# Reading an antibody interface, side chain by side chain

Our target is a glyoxalase/bleomycin resistance/dioxygenase family protein from Gammaproteobacteria: MNKTHISLDVRNLDAALAFYRNFLQAEPAKVRPGYANFELDNPPLKLALNQANEGSVSHLGVQVADREAVFQSIERLQAAGLETLVETDTDCCHAVQDKVWIADPDGHRWEVFVVKGDAHNPEAEPCDCSCSA

Our starting binder, and first lead, is an antibody Fv: VH: EVQLQESGPSLVKPSQTLSLTCSVTGDSITSNLWSWIRKFPGNKLEYMGYINLYGNTYYHPSLKSRISITRDTSKNQYYLQLNSVTTEDTATYYCARGSYDYWGQGTSVTVSS VL: DIVLTQSPATLSVTPGDSVSLSCRASQSIGANLHWYQQKSHESPRLLIKYASVLQSGIPSRFSGSGSGTDFTLSINSVETEDFGMYFCQQTLIRPSTFGGGTKLEIK

The two are predicted to dock like this:
Amino acid sequence: MNKTHISLDVRNLDAALAFYRNFLQAEPAKVRPGYANFELDNPPLKLALNQANEGSVSHLGVQVADREAVFQSIERLQAAGLETLVETDTDCCHAVQDKVWIADPDGHRWEVFVVKGDAHNPEAEPCDCSCSA
Amino acid sequence: EVQLQESGPSLVKPSQTLSLTCSVTGDSITSNLWSWIRKFPGNKLEYMGYINLYGNTYYHPSLKSRISITRDTSKNQYYLQLNSVTTEDTATYYCARGSYDYWGQGTSVTVSS
Amino acid sequence: DIVLTQSPATLSVTPGDSVSLSCRASQSIGANLHWYQQKSHESPRLLIKYASVLQSGIPSRFSGSGSGTDFTLSINSVETEDFGMYFCQQTLIRPSTFGGGTKLEIK
Repeated sequence: MNKTHISLDVRNLDAALAFYRNFLQAEPAKVRPGYANFELDNPPLKLALNQANEGSVSHLGVQVADREAVFQSIERLQAAGLETLVETDTDCCHAVQDKVWIADPDGHRWEVFVVKGDAHNPEAEPCDCSCSA
Repeated sequence: EVQLQESGPSLVKPSQTLSLTCSVTGDSITSNLWSWIRKFPGNKLEYMGYINLYGNTYYHPSLKSRISITRDTSKNQYYLQLNSVTTEDTATYYCARGSYDYWGQGTSVTVSS
Repeated sequence: DIVLTQSPATLSVTPGDSVSLSCRASQSIGANLHWYQQKSHESPRLLIKYASVLQSGIPSRFSGSGSGTDFTLSINSVETEDFGMYFCQQTLIRPSTFGGGTKLEIK
């Protein structure tokens, strides 16, 4: 099952966590300094919260099952005439991912990605690339 | 119209650090991947690494111990730093947008005593 | 690393000839193969992206084909301005890599 991914920049992480706990009726799956996420199965959702100076949408995405699904998405998007930015075997927050970035006509960023596991540290937890800097 | 322009020294002594700047106009450096590529004498191209939309970097494994790519989003610039250079680092250095369409004019760097 | 092998290394032709340049990848890269022209003292110029998509502003005598491991750049009726170096690049698997180039020169 693919998951919809939403990554938000929030000015106050604690306030956002309180809101989303209530709204989603769930506990965060991961909490780090300046970062948290929720992972739900119903609806299929991965919601990331990034501490930032302004509130905004950082990016959107679709989490897919494996590398083949990412590569099939790359092929399909290119055939549709979309510019794709590909990052295979990328380390992000201690997780190895394959992903492709696209932007809609208004500049909203989407990633189609898979989380493959721990990067070079088997104890590392997965996160998306928005948790850096 | 997107434009990239490299700047920095043309001569660097062995064991020193090579520092280059790429100035970008016509696009935001937070909207794409931004790469450094070099061309050796003999026309061999080597991809050195990039900085992505969110400031995360990737480096070619052969350079990983001595390369750094950084950016300043307020100046719309990104930078290459290559430590401990040798004469084998003599090359023309290019900055390029990772969507394949825009390259700087290139800057020739000679590493010599 | 994915190795891109370009052949021939040098191609000597007369203006008006039609030519094909080869790039072969050491493993499948789908259509993630791009072609560049580089003339003396210039930066690379993107000709073809994603194996077959002609970049805006590039003459229609250039075309690209292939998928997987075997790729071809074709130039119909070479013009004097076409002489120079041609490189292929793959962008699917990091690190991105370039072929060794084909020099297109006047006979």

Numbering runs sequentially along each chain. Binder residues carry VH or VL, and all others belong to the target. Every structure and outcome here is computed, and none has been checked at the bench.

The site centers on a strand running from Leu85 to Asp91. VH Tyr50 and VH Asn52 hydrogen-bond to Glu87, while the third VL loop holds Thr88. To one side, VH Leu53 and VH Tyr54 lie against Trp101 and Arg109. To the other, VL meets the helical residues Phe71 and Gln78.

## VH Tyr50Arg + VL Thr91Tyr

This variant is predicted to bind far more weakly than the starting design. VH Tyr50 bonds to Glu87, and VL Thr91 only grazes Val86. Arginine beside glutamate sounds attractive, yet no reliable bound structure emerges. Crowding by either new side chain is one possible reason.

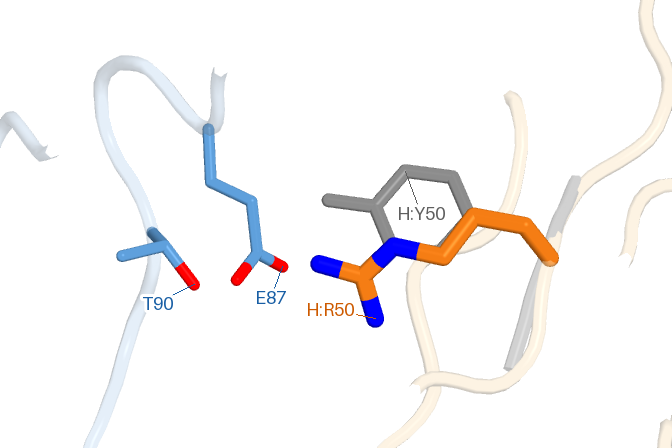
VH Tyr50Arg is overlaid on the earlier pose near Glu87 and Thr90, with the old side chain gray, the new one orange and target residues blue. In every panel, a dashed line is a polar contact in that particular model; the text counts only contacts that most of the models share.

## VH Ser31Phe + VH Asn52Arg

With these replacements, the target is predicted to find the binder a much looser partner. VH Ser31 brushes Leu85 and Arg109, and VH Asn52 bonds to Glu87. Both grow considerably and may not fit, but the variant cannot be placed well enough to tell.

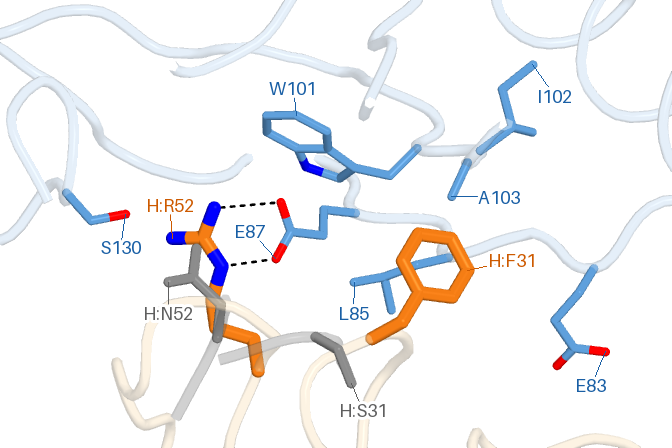
VH Ser31Phe + VH Asn52Arg appear with Leu85, Glu87 and Trp101.

## VH Ser99Gly + VL Arg94Asn

For predicted binding, this pair is highly beneficial, and it becomes the current lead. VH Gly99 gives up serine's hydrogen bond and packing with Glu83. VL Asn94 keeps the hydrogen bonds to Thr88 but drops arginine's contacts with Asp89 and Thr90.

Elsewhere, VH Asn52 settles against Glu87, and VL Ile93 moves from Thr88 to Phe71. Smaller residues may let the loops seat better, though we cannot credit either replacement alone.

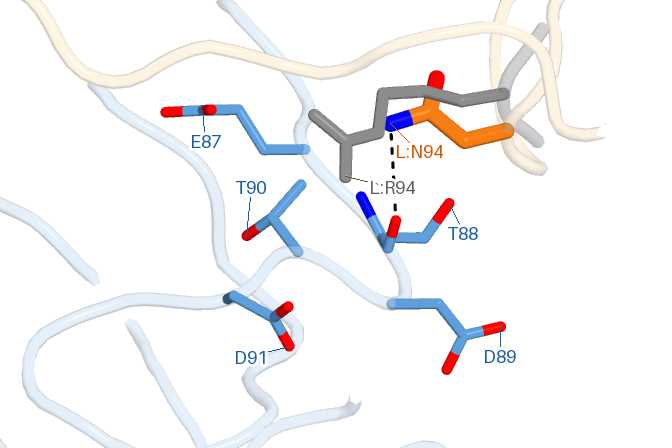
VL Arg94Asn is shown beside the target stretch from Glu87 to Asp91.

## VH Tyr50Asp + VH Leu53Phe

This variant is expected to bind on par with the current lead, so we do not carry it forward. VH Asp50 trades a hydrogen bond to Glu87 for a like charge beside it. VH Phe53 keeps leucine's contacts with Trp101 and Arg109 and also reaches Leu85, which VH Asn32 releases. VH Lys64 gains a salt bridge to Asp91. Gains and losses may simply cancel.

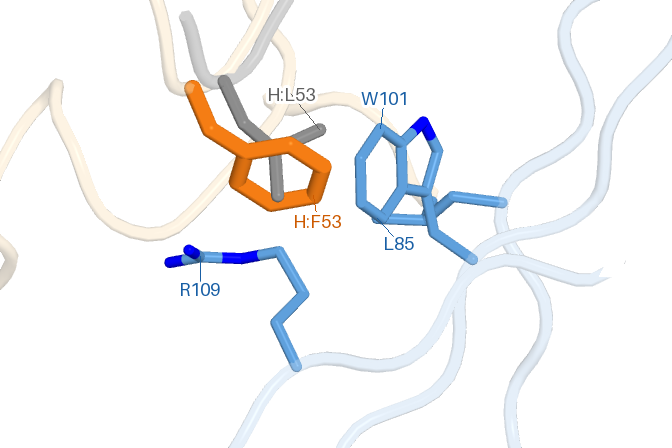
VH Leu53Phe is drawn with Leu85, Trp101 and Arg109.

## VL Leu92Val + VL Asn94Pro

Build these in, and we expect a far looser partner, with no dependable binding geometry. In the current lead, both positions bond to Thr88 through their backbones, and VL Leu92 rests on Phe71. Valine has less reach and proline lacks a backbone amide hydrogen, so either could disturb this loop.

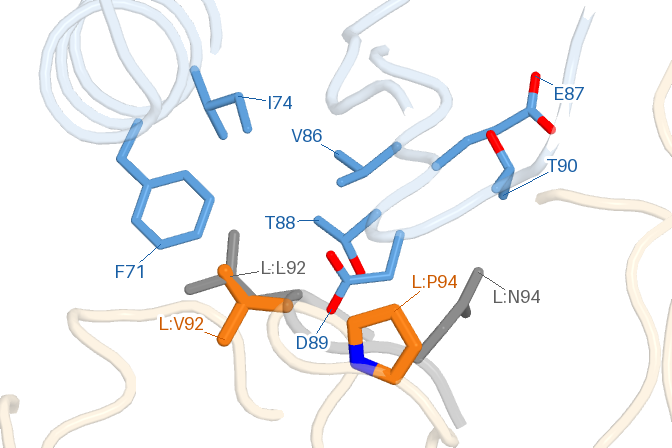
VL Leu92Val + VL Asn94Pro are overlaid on the earlier pose near Phe71 and Thr88.

## VH Tyr54Leu + VL Leu92Glu

For modelled binding, this pair is very harmful, and the complex is left uncertain. VH Tyr54 bonds to the Ser58 backbone and lies against His59, Trp101, Arg109 and Ser130. Leucine lacks its hydroxyl. Meanwhile, VL Glu92 brings a charge to a position facing the nonpolar Phe71, plausibly a costly mismatch.

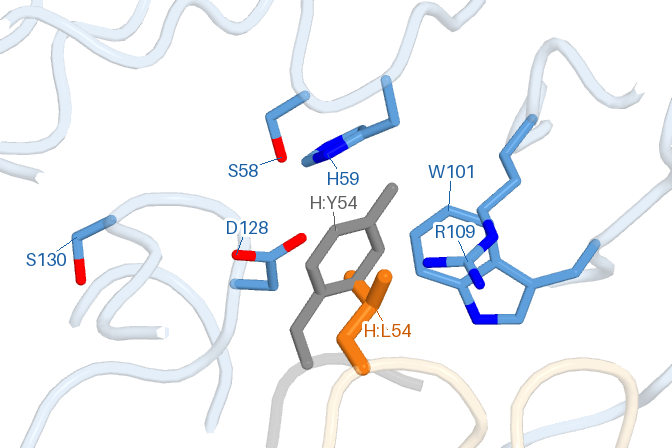
VH Tyr54Leu appears among Ser58, His59, Trp101 and Arg109.

## VL Tyr50Phe + VL Asn94Arg

This variant is expected to bind much more weakly than the current lead, and it finds no convincing placement. VL Tyr50 leans on Gln78 and bonds to the Thr84 backbone, a bond phenylalanine's ring cannot make. VL Arg94 restores the long starting residue beside Thr88. Either could contribute, but the contacts do not explain so large a drop.

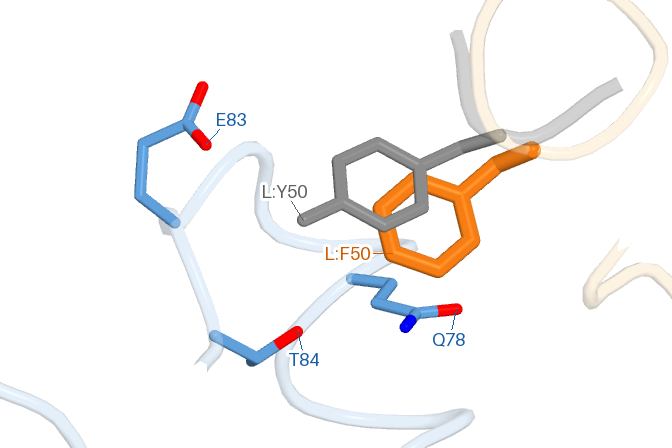
VL Tyr50Phe is superimposed on the earlier pose beside Gln78, Glu83 and Thr84.

## VH Asn56Thr + VL Ile93Pro

Given this pair, the target is expected to find a much looser partner. VH Asn56 only skims Asp128 and Cys131, whereas VL Ile93 sits against Phe71, between the residues holding Thr88. Proline might distort that loop, although we have no trustworthy structure to check.

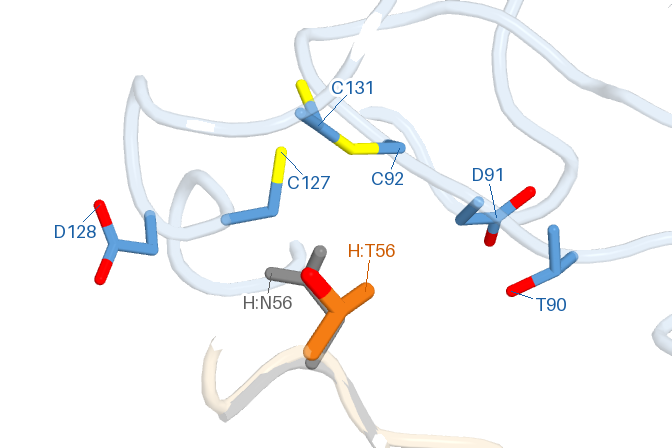
VH Asn56Thr is shown with Asp91, Asp128 and Cys131.

## VH Leu33Gly + VH Asn56Gly

For computed binding, these glycines are severely harmful, leaving no clear bound arrangement. VH Leu33 covers Leu85 and Glu87, while VH Asn56 is peripheral. Glycine removes that packing surface and may make both loops too mobile.

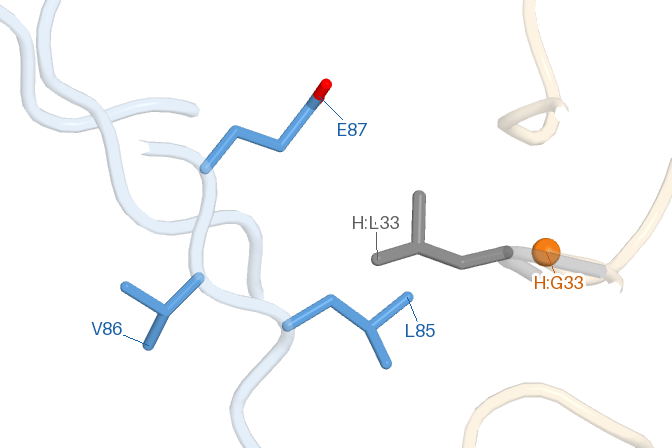
VH Leu33Gly is overlaid on the earlier pose beside Leu85, Val86 and Glu87.

## VH Tyr54Leu + VL Tyr50Pro

This variant is predicted to bind more strongly than the current lead, and it takes over that role. VH Leu54 keeps His59 and Trp101 but lets go of Ser58, Arg109 and Ser130. VL Pro50 stays against Gln78 without the bond to Thr84. VH Lys64 gains a salt bridge to Asp91, and VH Asn32 leaves Leu85.

Compact nonpolar side chains apparently suffice at both positions. Notice that we have met VH Leu54 before, which makes VL Glu92 the likelier cause of that earlier loss.

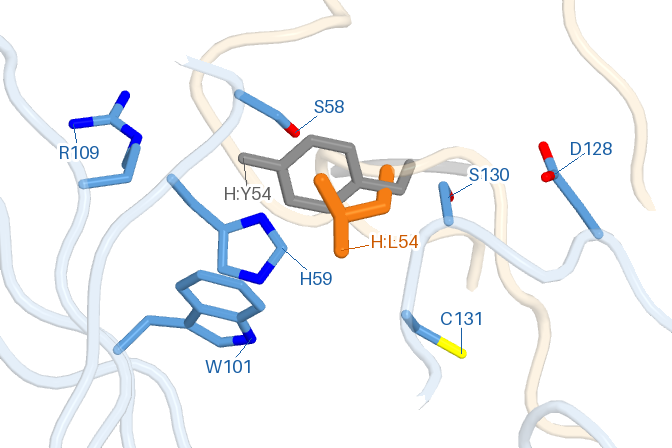
VH Tyr54Leu is drawn with Ser58, His59, Trp101 and Ser130.

## VH Asn52Thr + VL Asn94Tyr

Introduce these, and the prediction is a far looser partner with no settled position. VH Asn52 bonds to Glu87, and VL Asn94 to Thr88. Branched threonine and bulky tyrosine can both form hydrogen bonds, but perhaps not with asparagine's geometry.

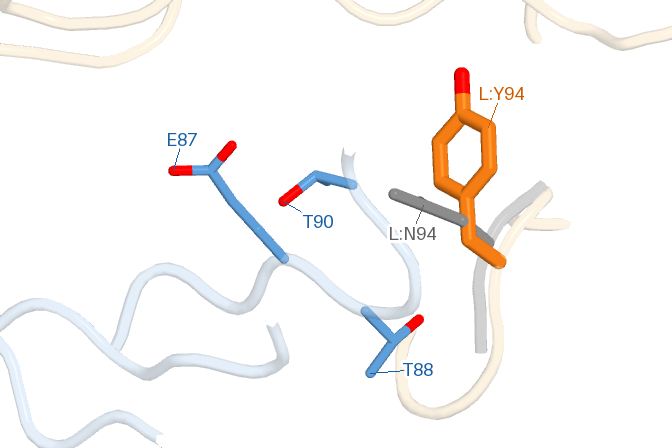
VL Asn94Tyr is superimposed on the earlier pose near Glu87, Thr88 and Thr90.

## VH Asn56Arg + VL Leu92Ser

For predicted binding, this pair is very harmful, and the binder shifts. VH Arg56 presses on Ser130 and Cys131, where asparagine made little contact, but brings its positive charge near Lys99. VL Ser92 keeps the backbone bond to Thr88 and bonds to Arg67, while losing leucine's contact with Phe71.

VH Arg97 now pairs with Glu83, VH Asn32 meets Leu85, and VL Asn32 meets Phe71. However, VH Ser31 loses Arg109, VH Leu54 loses His59, and VH Lys64 loses Asp91. The new contacts seem not to repay those losses.

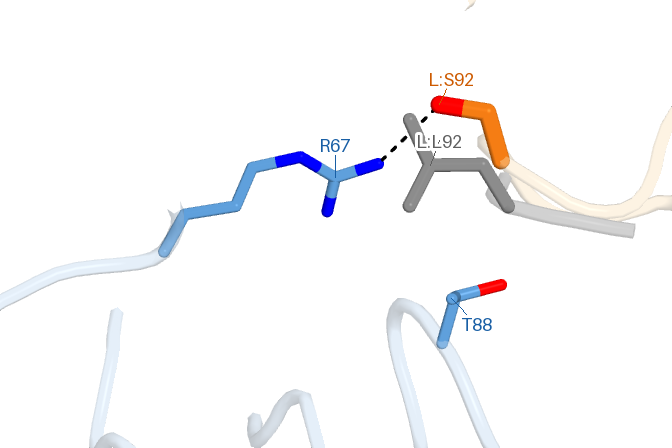
VL Leu92Ser appears with Arg67 and Thr88, with the previous binder overlaid on the new pose.

## VH Gly99Arg + VL Ile93Pro

This variant is expected to bind far more weakly than the current lead, and its placement is unreliable. VH Gly99 lies just within reach of Glu83 and Leu85, where arginine may lack room despite its complementary charge. VL Pro93 again removes the isoleucine facing Phe71, and again we cannot separate its effect from its partner's.

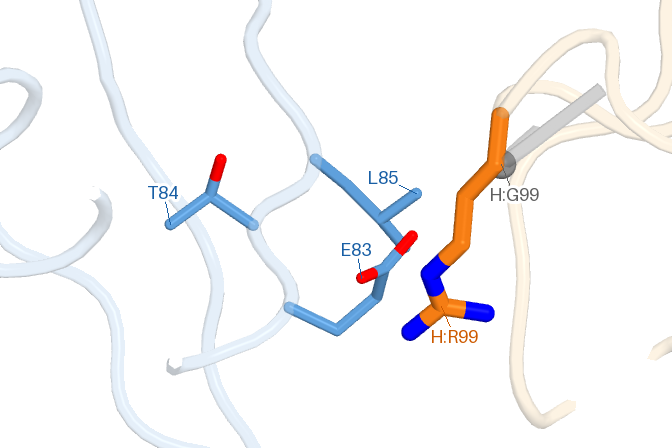
VH Gly99Arg is shown beside Glu83, Thr84 and Leu85.

## VH Ser31Pro + VH Tyr58Ile

With this pair, the target is predicted to find a much looser partner. Yet VH Pro31 retains the backbone bond to Arg109, and VH Ile58 nestles against Thr90, whereas tyrosine merely brushes Asp89. The contacts do not explain this result.

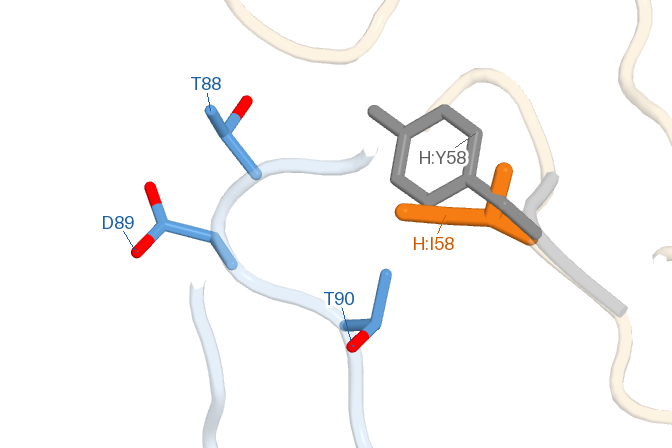
VH Tyr58Ile is drawn with Thr88, Asp89 and Thr90.

## VH Asn52Tyr + VH Leu54Pro

For modelled binding, these replacements are strongly harmful, and no credible complex forms. VH Asn52 holds Glu87, while VH Leu54 covers His59 and Trp101. A large ring and a backbone constraint in the same loop could upset both interactions.

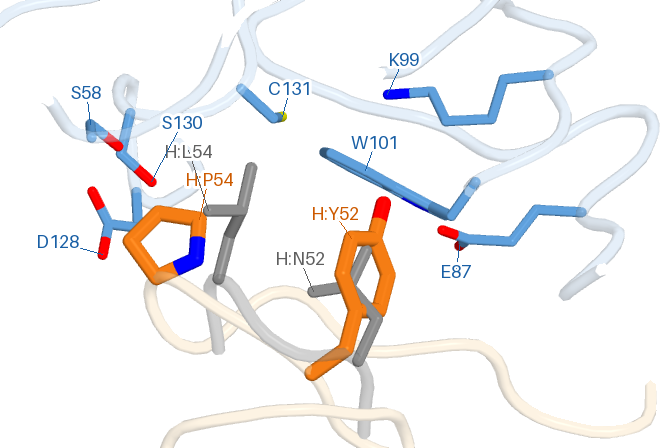
VH Asn52Tyr + VH Leu54Pro are overlaid on the earlier pose near Ser58, Glu87 and Trp101.

## VH Tyr54Leu + VH Ser99Gly + VL Tyr50Pro + VL Arg94Asn

Our best design carries these four replacements: VH: EVQLQESGPSLVKPSQTLSLTCSVTGDSITSNLWSWIRKFPGNKLEYMGYINLLGNTYYHPSLKSRISITRDTSKNQYYLQLNSVTTEDTATYYCARGGYDYWGQGTSVTVSS VL: DIVLTQSPATLSVTPGDSVSLSCRASQSIGANLHWYQQKSHESPRLLIKPASVLQSGIPSRFSGSGSGTDFTLSINSVETEDFGMYFCQQTLINPSTFGGGTKLEIK

It is predicted to bind far better than the start, with moderate confidence in the modelled interface.

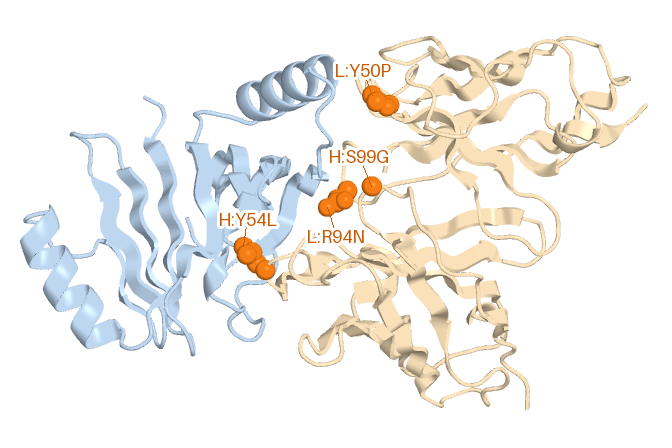
The final complex shows the target in pale blue and the binder in pale orange, with changed side chains as orange spheres.

So what does this target want? Along the central strand, the predictions favor compact polar side chains: VH Asn52 at Glu87 and VL Asn94 at Thr88, supported by backbone bonds from the third VL loop. VH Leu33 and VH Tyr50 also meet Glu87, though the tyrosine appears replaceable in at least one pairing.

On the flanks, they favor nonpolar packing: VL Leu92 and VL Ile93 on Phe71, VH Leu53 and VH Leu54 around Trp101, and VL Pro50 on Gln78. Salt bridges come from the framework, with VH Lys64 meeting Asp91 and VL Lys49 meeting Glu83.

Finally, they favor keeping VH position 99 small, and they disfavor arginines facing Glu87 or Glu83, polar residues at VL position 92, and proline in the third VL loop. Every replacement comes paired with another, so these preferences remain inferences. Still, each one we keep makes a side chain smaller, which suggests that fit matters more here than added hydrogen bonds.